The target is a DNA-binding Lrp family transcriptional regulator.

Target sequence: MKPIFVQLQCEPGKTYDVADAIYKTELVSELYSTSGEYDLLLKVYLPQEEDIGKFINQNIVNIPGIVRSLTTLTFTAF

Starting nanobody, numbered sequentially along the chain: QLQLVESGGGLVQAGGSLRLSCTASGRIYSMGWFRQGPGKEREFVASIFGKPGYTYYADSVKGRFTISRDNAKNTLYLQMNSLKSEDTAVYYCAKLRPPNEDFFDDPEGYAAVWGKGTRVTVSS

Predicted starting complex, target first:
């Protein structure tokens, strides 16, 4: 399986509500709170060449409290 | 506490079809089917992850079996077509943890909750 990483910036006071909603998707293998410009880091394994934009639209965009997201694709694990 | 109950097993002739069901006592998204044939270790059959449902199949069943889920009924299905004698096994549904890079190395290790199993016998 091929991972992607998603970082989420959350509205003040909403990080735990967003994290709970993310956890309940049952798709995210690792979920961390982070320092810096973003508040959450998600590691997600999607099957072969699945439409990443569709995943984001169906599972991330509809969660209240997200200000912005950044999706990072991966190619090679060293 | 999540409970899983399989049903739909039985005796079927080779080339026939059978549909297994797995009813859950709570919400399910990430689920799988496993089977254990006579004298064999339990093996992965199919999985469905998350929403809307990302599916995977063992090579031995690909094109013949279809995993699906009815979220409103908390029910997982396995449609088995073109059955062969080697499909004879006890079939188990399982609640799965989200997949990691090593899922296909040990799919059984991702099972958090197991059903009791339902027996399928394919006669020649």
């Amino acid at each position: 399986m091929k991972p992607i990483f998603v970082q989420l910036q959350c509205e003040p006071g909403k990080t735990y509500d967003v994290a709970d909603a993310i956890y309940k998707t049952e798709l995210v293998s690792e979920l961390y709170s982070t320092s810096g410009e973003y508040d959450l880091l998600l590691k997600v394994y999607l099957p072969q060449e699945e439409d990443i934009g569709k995943f984001i639209n169906q599972n991330i965009v509809n969660i209240p409290g997200i200000v912005r997201s950044l999706t990072t694709l991966t190619f090679t694990a060293f | 506490q999540l409970q899983l109950v399989e049903s739909g097993g039985g005796l079927v002739q080779a080339g026939g079809s059978l549909r297994l069901s797995c009813t859950a006592s709570g919400r399910i998204y990430s689920m799988g089917w496993f089977r254990q044939g006579p004298g064999k270790e339990r093996e992965f059959v199919a999985s469905i992850f998350g929403k809307p449902g990302y599916t995977y199949y063992a090579d031995s069943v690909k094109g013949r079996f279809t995993i699906s889920r009815d979220n409103a009924k908390n029910t997982l299905y396995l449609q088995m077509n073109s059955l062969k004698s080697e499909d004879t096994a006890v079939y188990y549904c399982a609640k799965l943890r989200p997949p990691n890079e090593d899922f296909f190395d040990d799919p059984e290790g991702y099972a958090a909750v197991w059903g009791k199993g339902t027996r399928v016998t394919v006669s020649s």

All structures here are modeled, so every effect on binding is a prediction rather than a measurement.

The first step swaps binder Arg27 for aspartate. With R27D in place, predicted binding is about the same as for the parent, meaning the best design so far. Arg27 only grazes target Lys24, and Asp27 finds no lasting partner. An acid near a lysine might form a salt bridge, but this position appears too peripheral for its charge to matter. The starting design remains the parent.

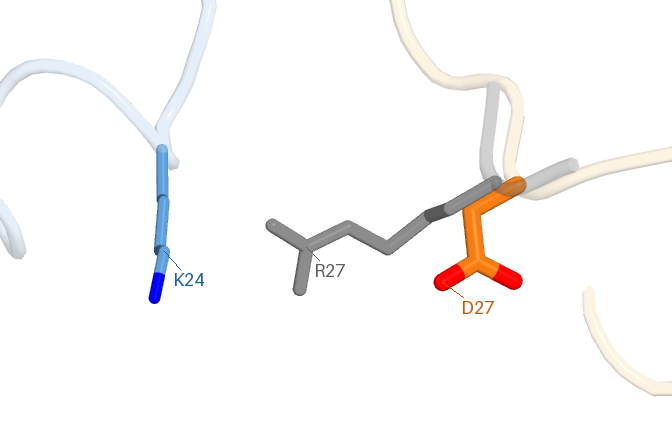
R27D near target Lys24, with the old side chain gray, the new one orange and the target blue. The close-ups each come from a single predicted structure, whose polar contacts are dashed; the text goes by what most predictions agree on, which may be fewer bonds.

Predicted affinity following Y29K and S30Y together turns out essentially unchanged. Binder Lys29 lies against target Glu26, as the tyrosine does, and adds a hydrogen bond to the target's Lys24 backbone. Binder Tyr30 gives up the serine's hydrogen bonds with Glu26 and merely brushes target Pro47. Meanwhile, binder Phe49 takes over target Leu27 and Leu46 from binder Tyr54. Gains and losses may cancel, and neither swap is kept.

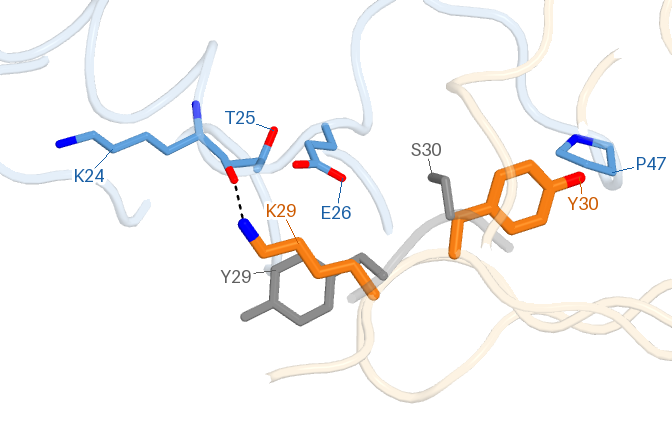
Y29K and S30Y with target Lys24, Thr25, Glu26 and Pro47.

Here's the takeaway for K51M with P98L: predicted binding deteriorates. In the parent, the Lys51 backbone hydrogen-bonds to target Asn59, and Pro98 rests on target Glu26 and Leu27. The variant cannot be placed reliably on the target, so there are no new contacts to read, and neither swap can be singled out. Both are dropped.

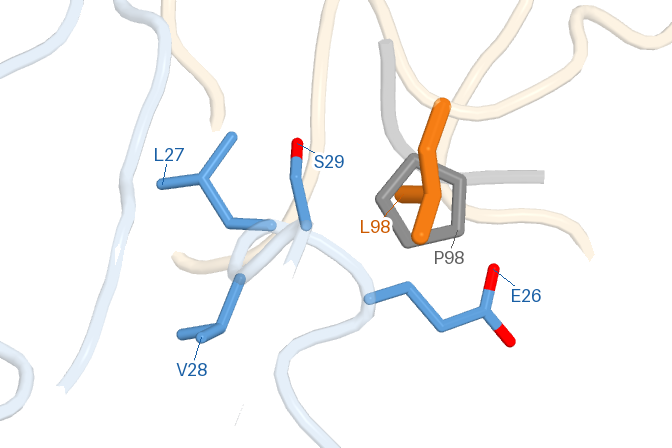
P98L with target Glu26, Leu27, Val28 and Ser29.

Modeled binding strength for the Y54L variant seems higher than for the parent. Binder Tyr54 spans target Leu27, Leu46, Pro47 and Glu50, whereas Leu54 sits against Leu46, Pro47 and Phe55. A compact aliphatic side chain plausibly fits this nonpolar patch better than a phenol. The nanobody shifts, bringing its Phe49 and Phe104 onto Pro47 and pairing its Glu101 backbone with that of target Met1, at the cost of some contact with target Glu26 and Gln58. This variant becomes the parent.

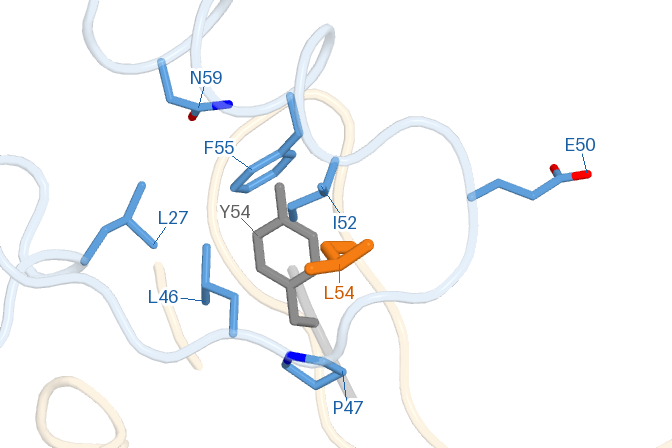
Y54L among target Leu27, Leu46, Pro47, Glu50 and Phe55.

With P99L in place, binding is predicted to be about the same as for the parent. Binder Pro99 only skims the target, while Leu99 packs against target Met1 and Tyr45 and hydrogen-bonds through its backbone to target Ser29. The binder moves, recovering contacts with target Glu26 but losing others, including the bond from its Lys51 to target Asn59. The trade looks even, and the swap is set aside.

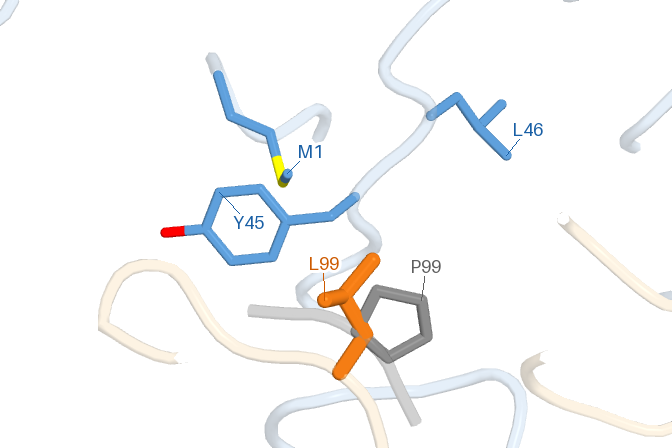
P99L beside target Met1, Tyr45 and Leu46.

Computed affinity following K51T and P99L turns out lower. Binder residue 51 leaves target Asn59 and, as threonine, meets target Thr25 through packing and a backbone hydrogen bond. Binder Leu99 reaches target Tyr45, but in the altered pose binder Leu54 comes off target Leu46 and Phe55. Since P99L alone is neutral in this parent, the threonine is the likely cause, by itself or in combination. The parent stays.

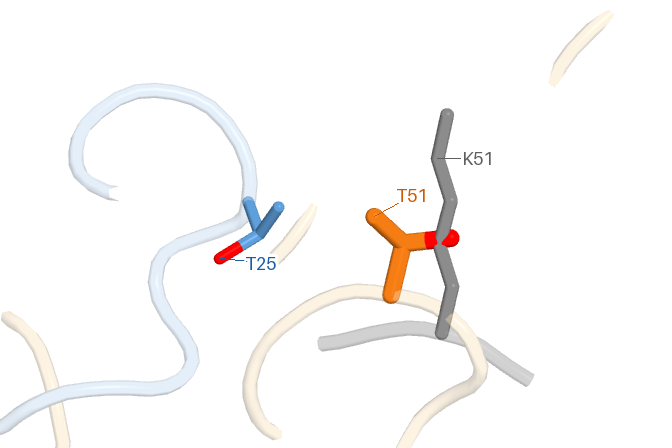
K51T near target Thr25, with the old binder laid onto the new pose.

The takeaway for P98K is that predicted binding deteriorates sharply. Binder Pro98 lies against target Glu26 and Leu27, and with lysine there the model settles on no trustworthy arrangement. The nearby glutamate might seem to invite a positive charge, but proline's compact ring and restricted backbone may be what holds this loop in shape. That reading also fits the earlier loss involving P98L. Pro98 is retained.

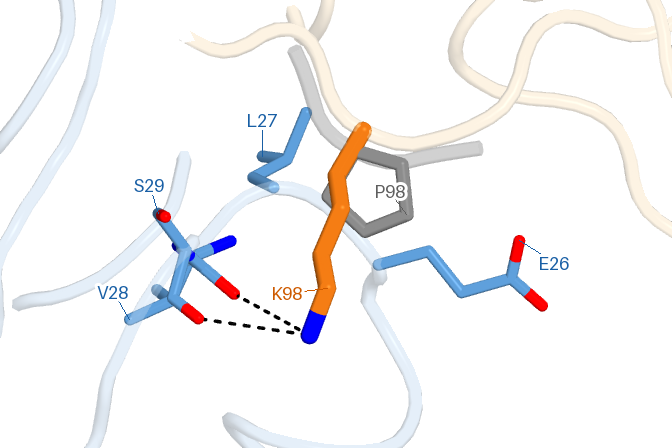
P98K with target Glu26, Leu27, Val28 and Ser29.

Predicted binding strength for the Y29L variant seems higher than for the parent. Binder Tyr29 packs only against target Thr25 in this parent, while Leu29 covers both Thr25 and Glu26. Next door, binder Ser30 regains its backbone hydrogen bond to Glu26, although binder Phe49 slips off target Pro47. The smaller side chain may let this loop settle closer to the end of the target helix. Y29L joins Y54L in the parent.

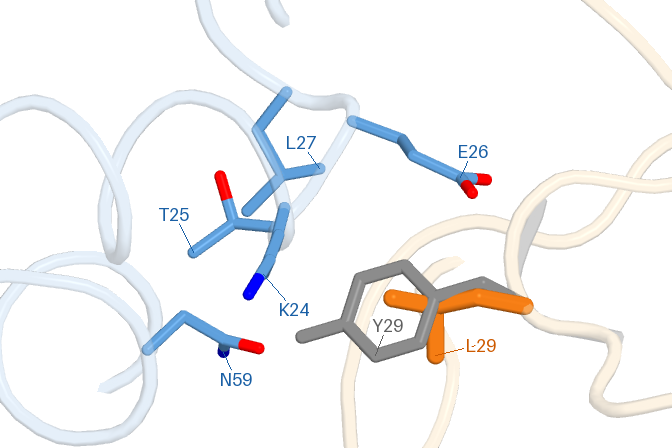
Y29L with target Lys24, Thr25, Glu26, Leu27 and Asn59.

With P99L and F103Y in place, modeled binding is stronger than for the parent. Two glancing contacts become substantial: binder Leu99 packs against target Met1, Tyr45 and Pro47, and binder Tyr103 against Met1. Binder Phe49 also engages target Leu46 and Pro47, and binder Asn100 hydrogen-bonds to target Ser29, while some contact with target Glu26 and Leu27 is lost. Burying more nonpolar surface is a reasonable explanation. P99L alone is neutral in an earlier parent and F103Y has no separate test, so the credit belongs to the pair, and both are carried forward.

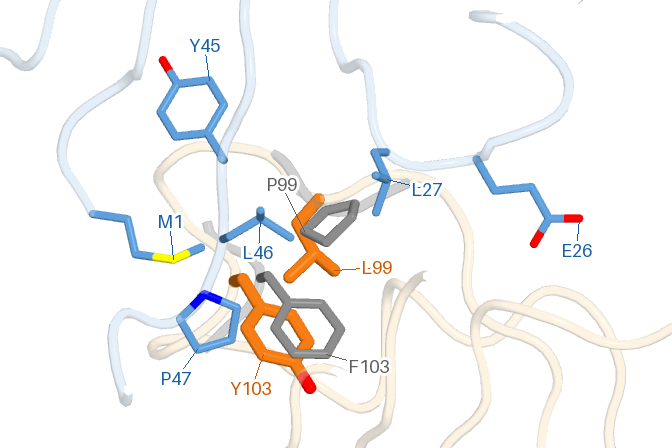
P99L and F103Y with target Met1, Tyr45, Leu46 and Pro47.

Predicted affinity following the reversion L29Y turns out much lower. Binder Leu29 rests on target Thr25 and Glu26, and restoring tyrosine leaves no dependable model of the complex. Earlier parents accommodate tyrosine, so its cost seems to depend on the rest of the binder, in a way the contacts do not reveal. Leu29 stays.

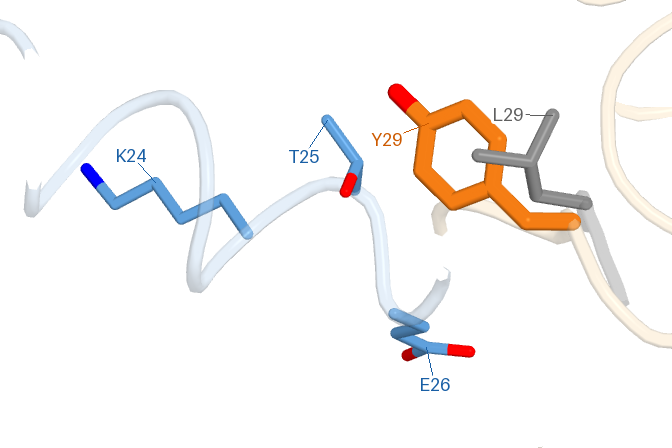
L29Y beside target Lys24, Thr25 and Glu26.

Here's the takeaway for L29Y combined with N100S: computed binding deteriorates badly. Binder Tyr29 adds target Lys24 to the leucine's contacts, while binder Ser100 keeps target Tyr45 but lacks the asparagine's hydrogen bond to target Ser29. The binder repositions, pulling its Phe49 off target Leu46 and Pro47 and its Lys51 off target Asn59. Broader contact at one position seems a poor exchange for these losses, and neither swap is adopted.

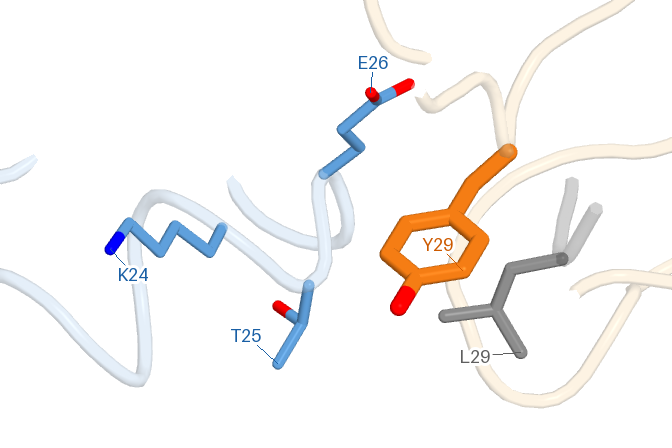
The L29Y swap of this pair, with target Lys24, Thr25 and Glu26.

Modeled binding strength for the variant with F49V and N100G seems far lower than for the parent. Both swaps remove side-chain bulk. Binder Val49 loses the phenylalanine's packing against target Leu46 and Pro47, and binder Gly100 loses the bond to target Ser29 and hardly reaches target Tyr45. Binder Leu99 lets go of Tyr45 too. The interface is probably left underfilled, though each swap's share is unknown. Both are discarded.

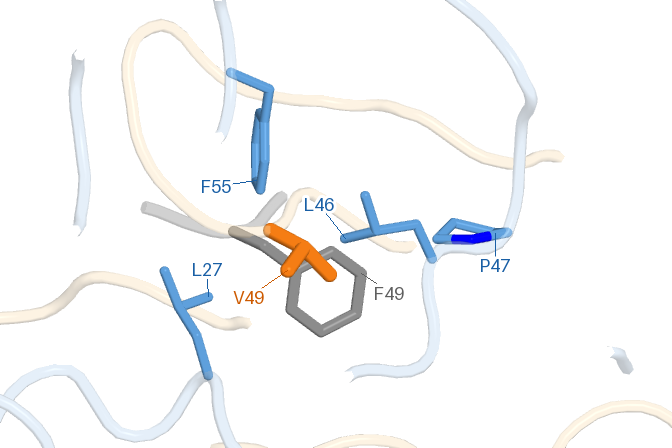
F49V with target Leu27, Leu46, Pro47 and Phe55.

With N100S alone in place, predicted binding is far weaker than for the parent. Binder Ser100 still lies against target Tyr45, but the hydrogen bond to target Ser29 disappears, as does the packing of binder Phe49 against target Leu46 and Pro47. Serine is polar but shorter than asparagine, which suggests that the amide's reach matters here. This could also contribute to both preceding losses. Asn100 is kept.

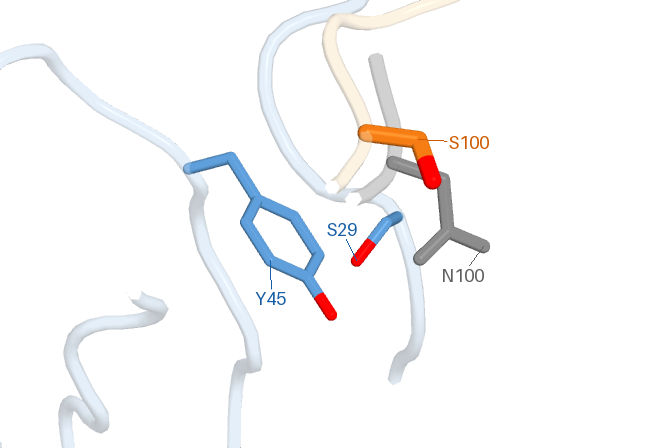
N100S beside target Ser29 and Tyr45.

Computed affinity following K51T alone turns out much lower. Binder Thr51 preserves the lysine's backbone hydrogen bond to target Asn59, so the local contact does not explain the drop. Farther away, binder Phe49 loses target Leu46 and binder Asn100 loses target Ser29, while binder Arg27 gains a bond to the target's Lys24 backbone. A beta-branched residue may alter the loop's shape enough to disturb other contacts. The parent keeps Lys51.

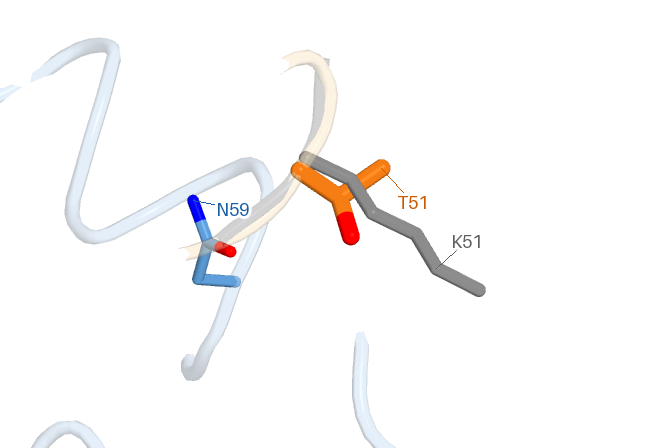
K51T beside target Asn59.

The takeaway for F49I is that predicted binding holds steady. Binder Ile49 keeps the phenylalanine's contact with target Pro47 and exchanges target Leu46 for Leu27, so a sizable aliphatic group can apparently stand in for the ring. Binder Leu54 gains target Gln48, while binder Leu99 loses target Tyr45. The bond from binder Asn100 to target Ser29 also goes without evident cost, a caution against blaming earlier losses on that bond alone. The parent is unchanged.

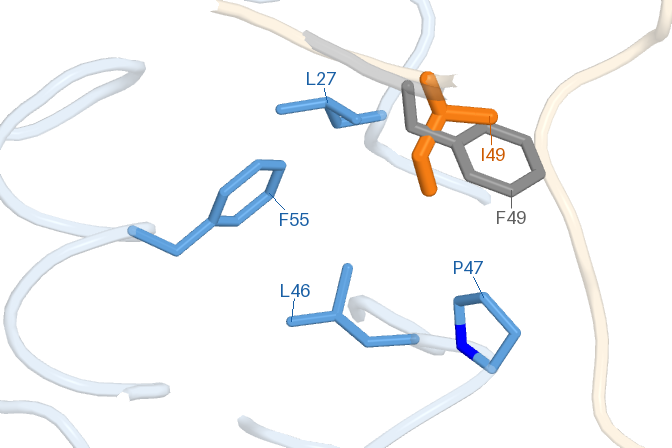
F49I with target Leu27, Leu46, Pro47 and Phe55.

Predicted binding strength for the P52L variant seems far below the parent's. Binder Pro52 just brushes target Gln58, whereas Leu52 presses against target Leu27, Lys54, Phe55 and Gln58. However, the binder moves, taking its Phe49 away from target Leu46 and Pro47 and its Lys51 away from target Asn59. The added bulk, or the loss of proline's rigidity, may push it out of a more favorable seat. Pro52 stays.

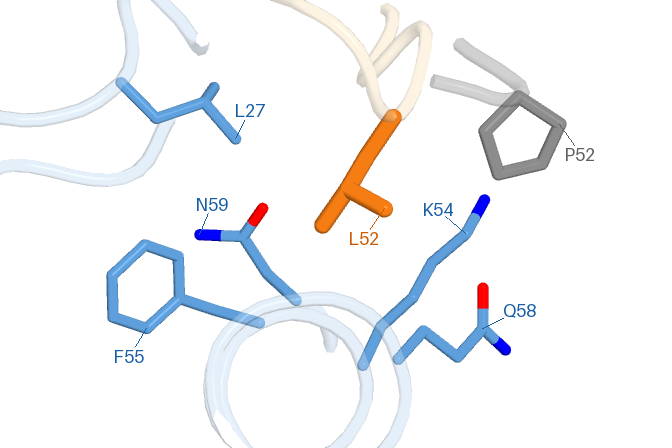
P52L with target Leu27, Lys54, Phe55 and Gln58, the old binder laid onto the new pose.

With Y56W in place, binding is expected to be much weaker than for the parent. Binder Tyr56 and its tryptophan replacement both rest on target Pro47, and nothing else is gained or lost, so the contacts leave this result unexplained. Aromatic rings often pack well against proline, but these two do not appear interchangeable here. The swap is dropped.

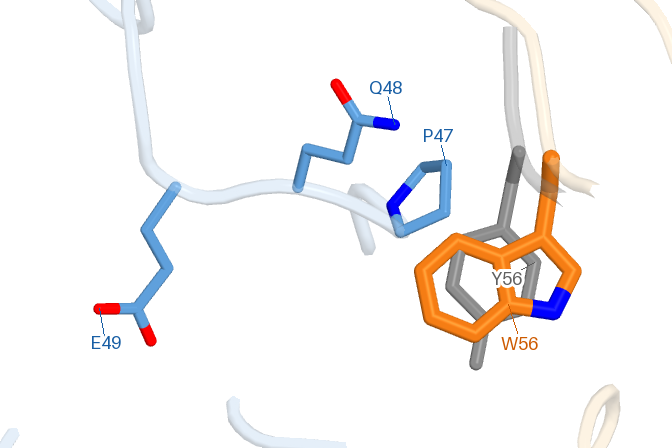
Y56W near target Pro47, Gln48 and Glu49.

Modeled affinity following L54W turns out lower. Binder Trp54 keeps the leucine's contacts with target Leu46 and Phe55, adds target Leu27, Pro47 and Asp51, and hydrogen-bonds to that aspartate. Yet binder Phe49 loses Leu46 and Pro47, and binder Leu99 loses target Tyr45. Tyrosine also trails leucine at this position, so a large ring may compete with Phe49 for the same patch. Leu54 is retained.

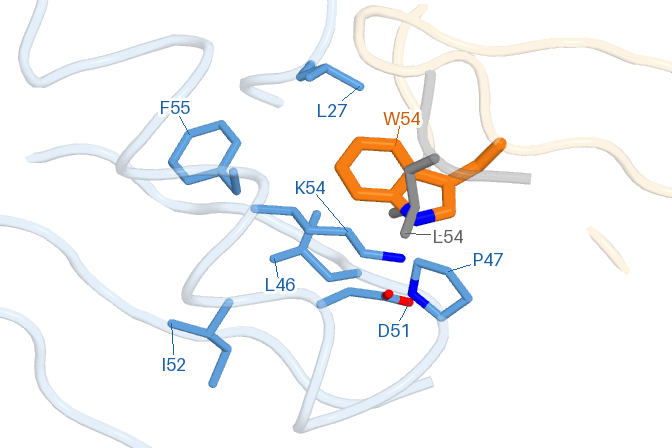
L54W among target Leu27, Leu46, Pro47, Asp51 and Phe55.

The best design overall carries Y29L, Y54L, P99L and F103Y. It is predicted to bind far better than the starting nanobody, and its interface is modeled with confidence.

Final sequence: QLQLVESGGGLVQAGGSLRLSCTASGRILSMGWFRQGPGKEREFVASIFGKPGLTYYADSVKGRFTISRDNAKNTLYLQMNSLKSEDTAVYYCAKLRPLNEDYFDDPEGYAAVWGKGTRVTVSS

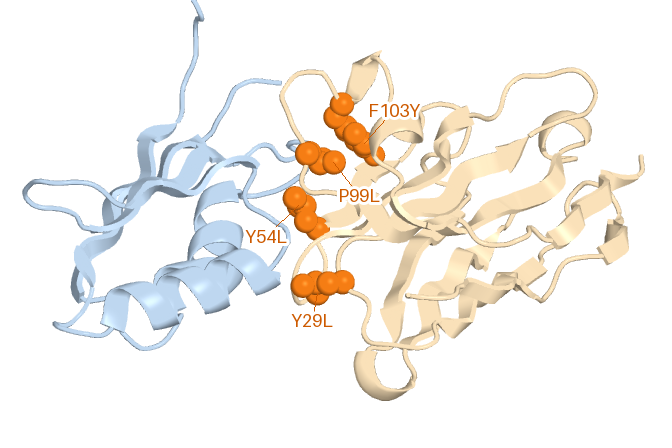
The whole final complex, with the target pale blue, the binder pale orange and the side chains that differ from the start as orange spheres.

The predictions favor a binder that covers the target's nonpolar patch at Leu46, Pro47 and Phe55 without crowding it. That means leucine at binder position 54, phenylalanine or isoleucine at 49, and tyrosine at 56. Around target Met1 and Tyr45, they favor binder Leu99 and Tyr103 as a pair, supported by Phe104 and by a backbone hydrogen bond from Glu101 to Met1. Binder position 100 does best as asparagine, which lies against Tyr45 and reaches target Ser29.

Target Glu26 is the other focus. In the final model it receives packing from binder Leu29 and Pro98, a hydrogen bond from the binder's Ser30 backbone and a salt bridge from binder Lys95. Binder Lys62 forms another salt bridge with target Glu49, although neither lysine is tested by a swap.

The predictions argue against replacing binder Pro52 or Pro98, putting threonine at 51, shortening Asn100, placing tryptophan at 54 or 56, or returning tyrosine to 29. Reversing the charge at binder position 27 offers no modeled benefit. Above all, they favor side chains that fit while leaving their neighbors seated, since extra contacts at one position repeatedly come with losses elsewhere.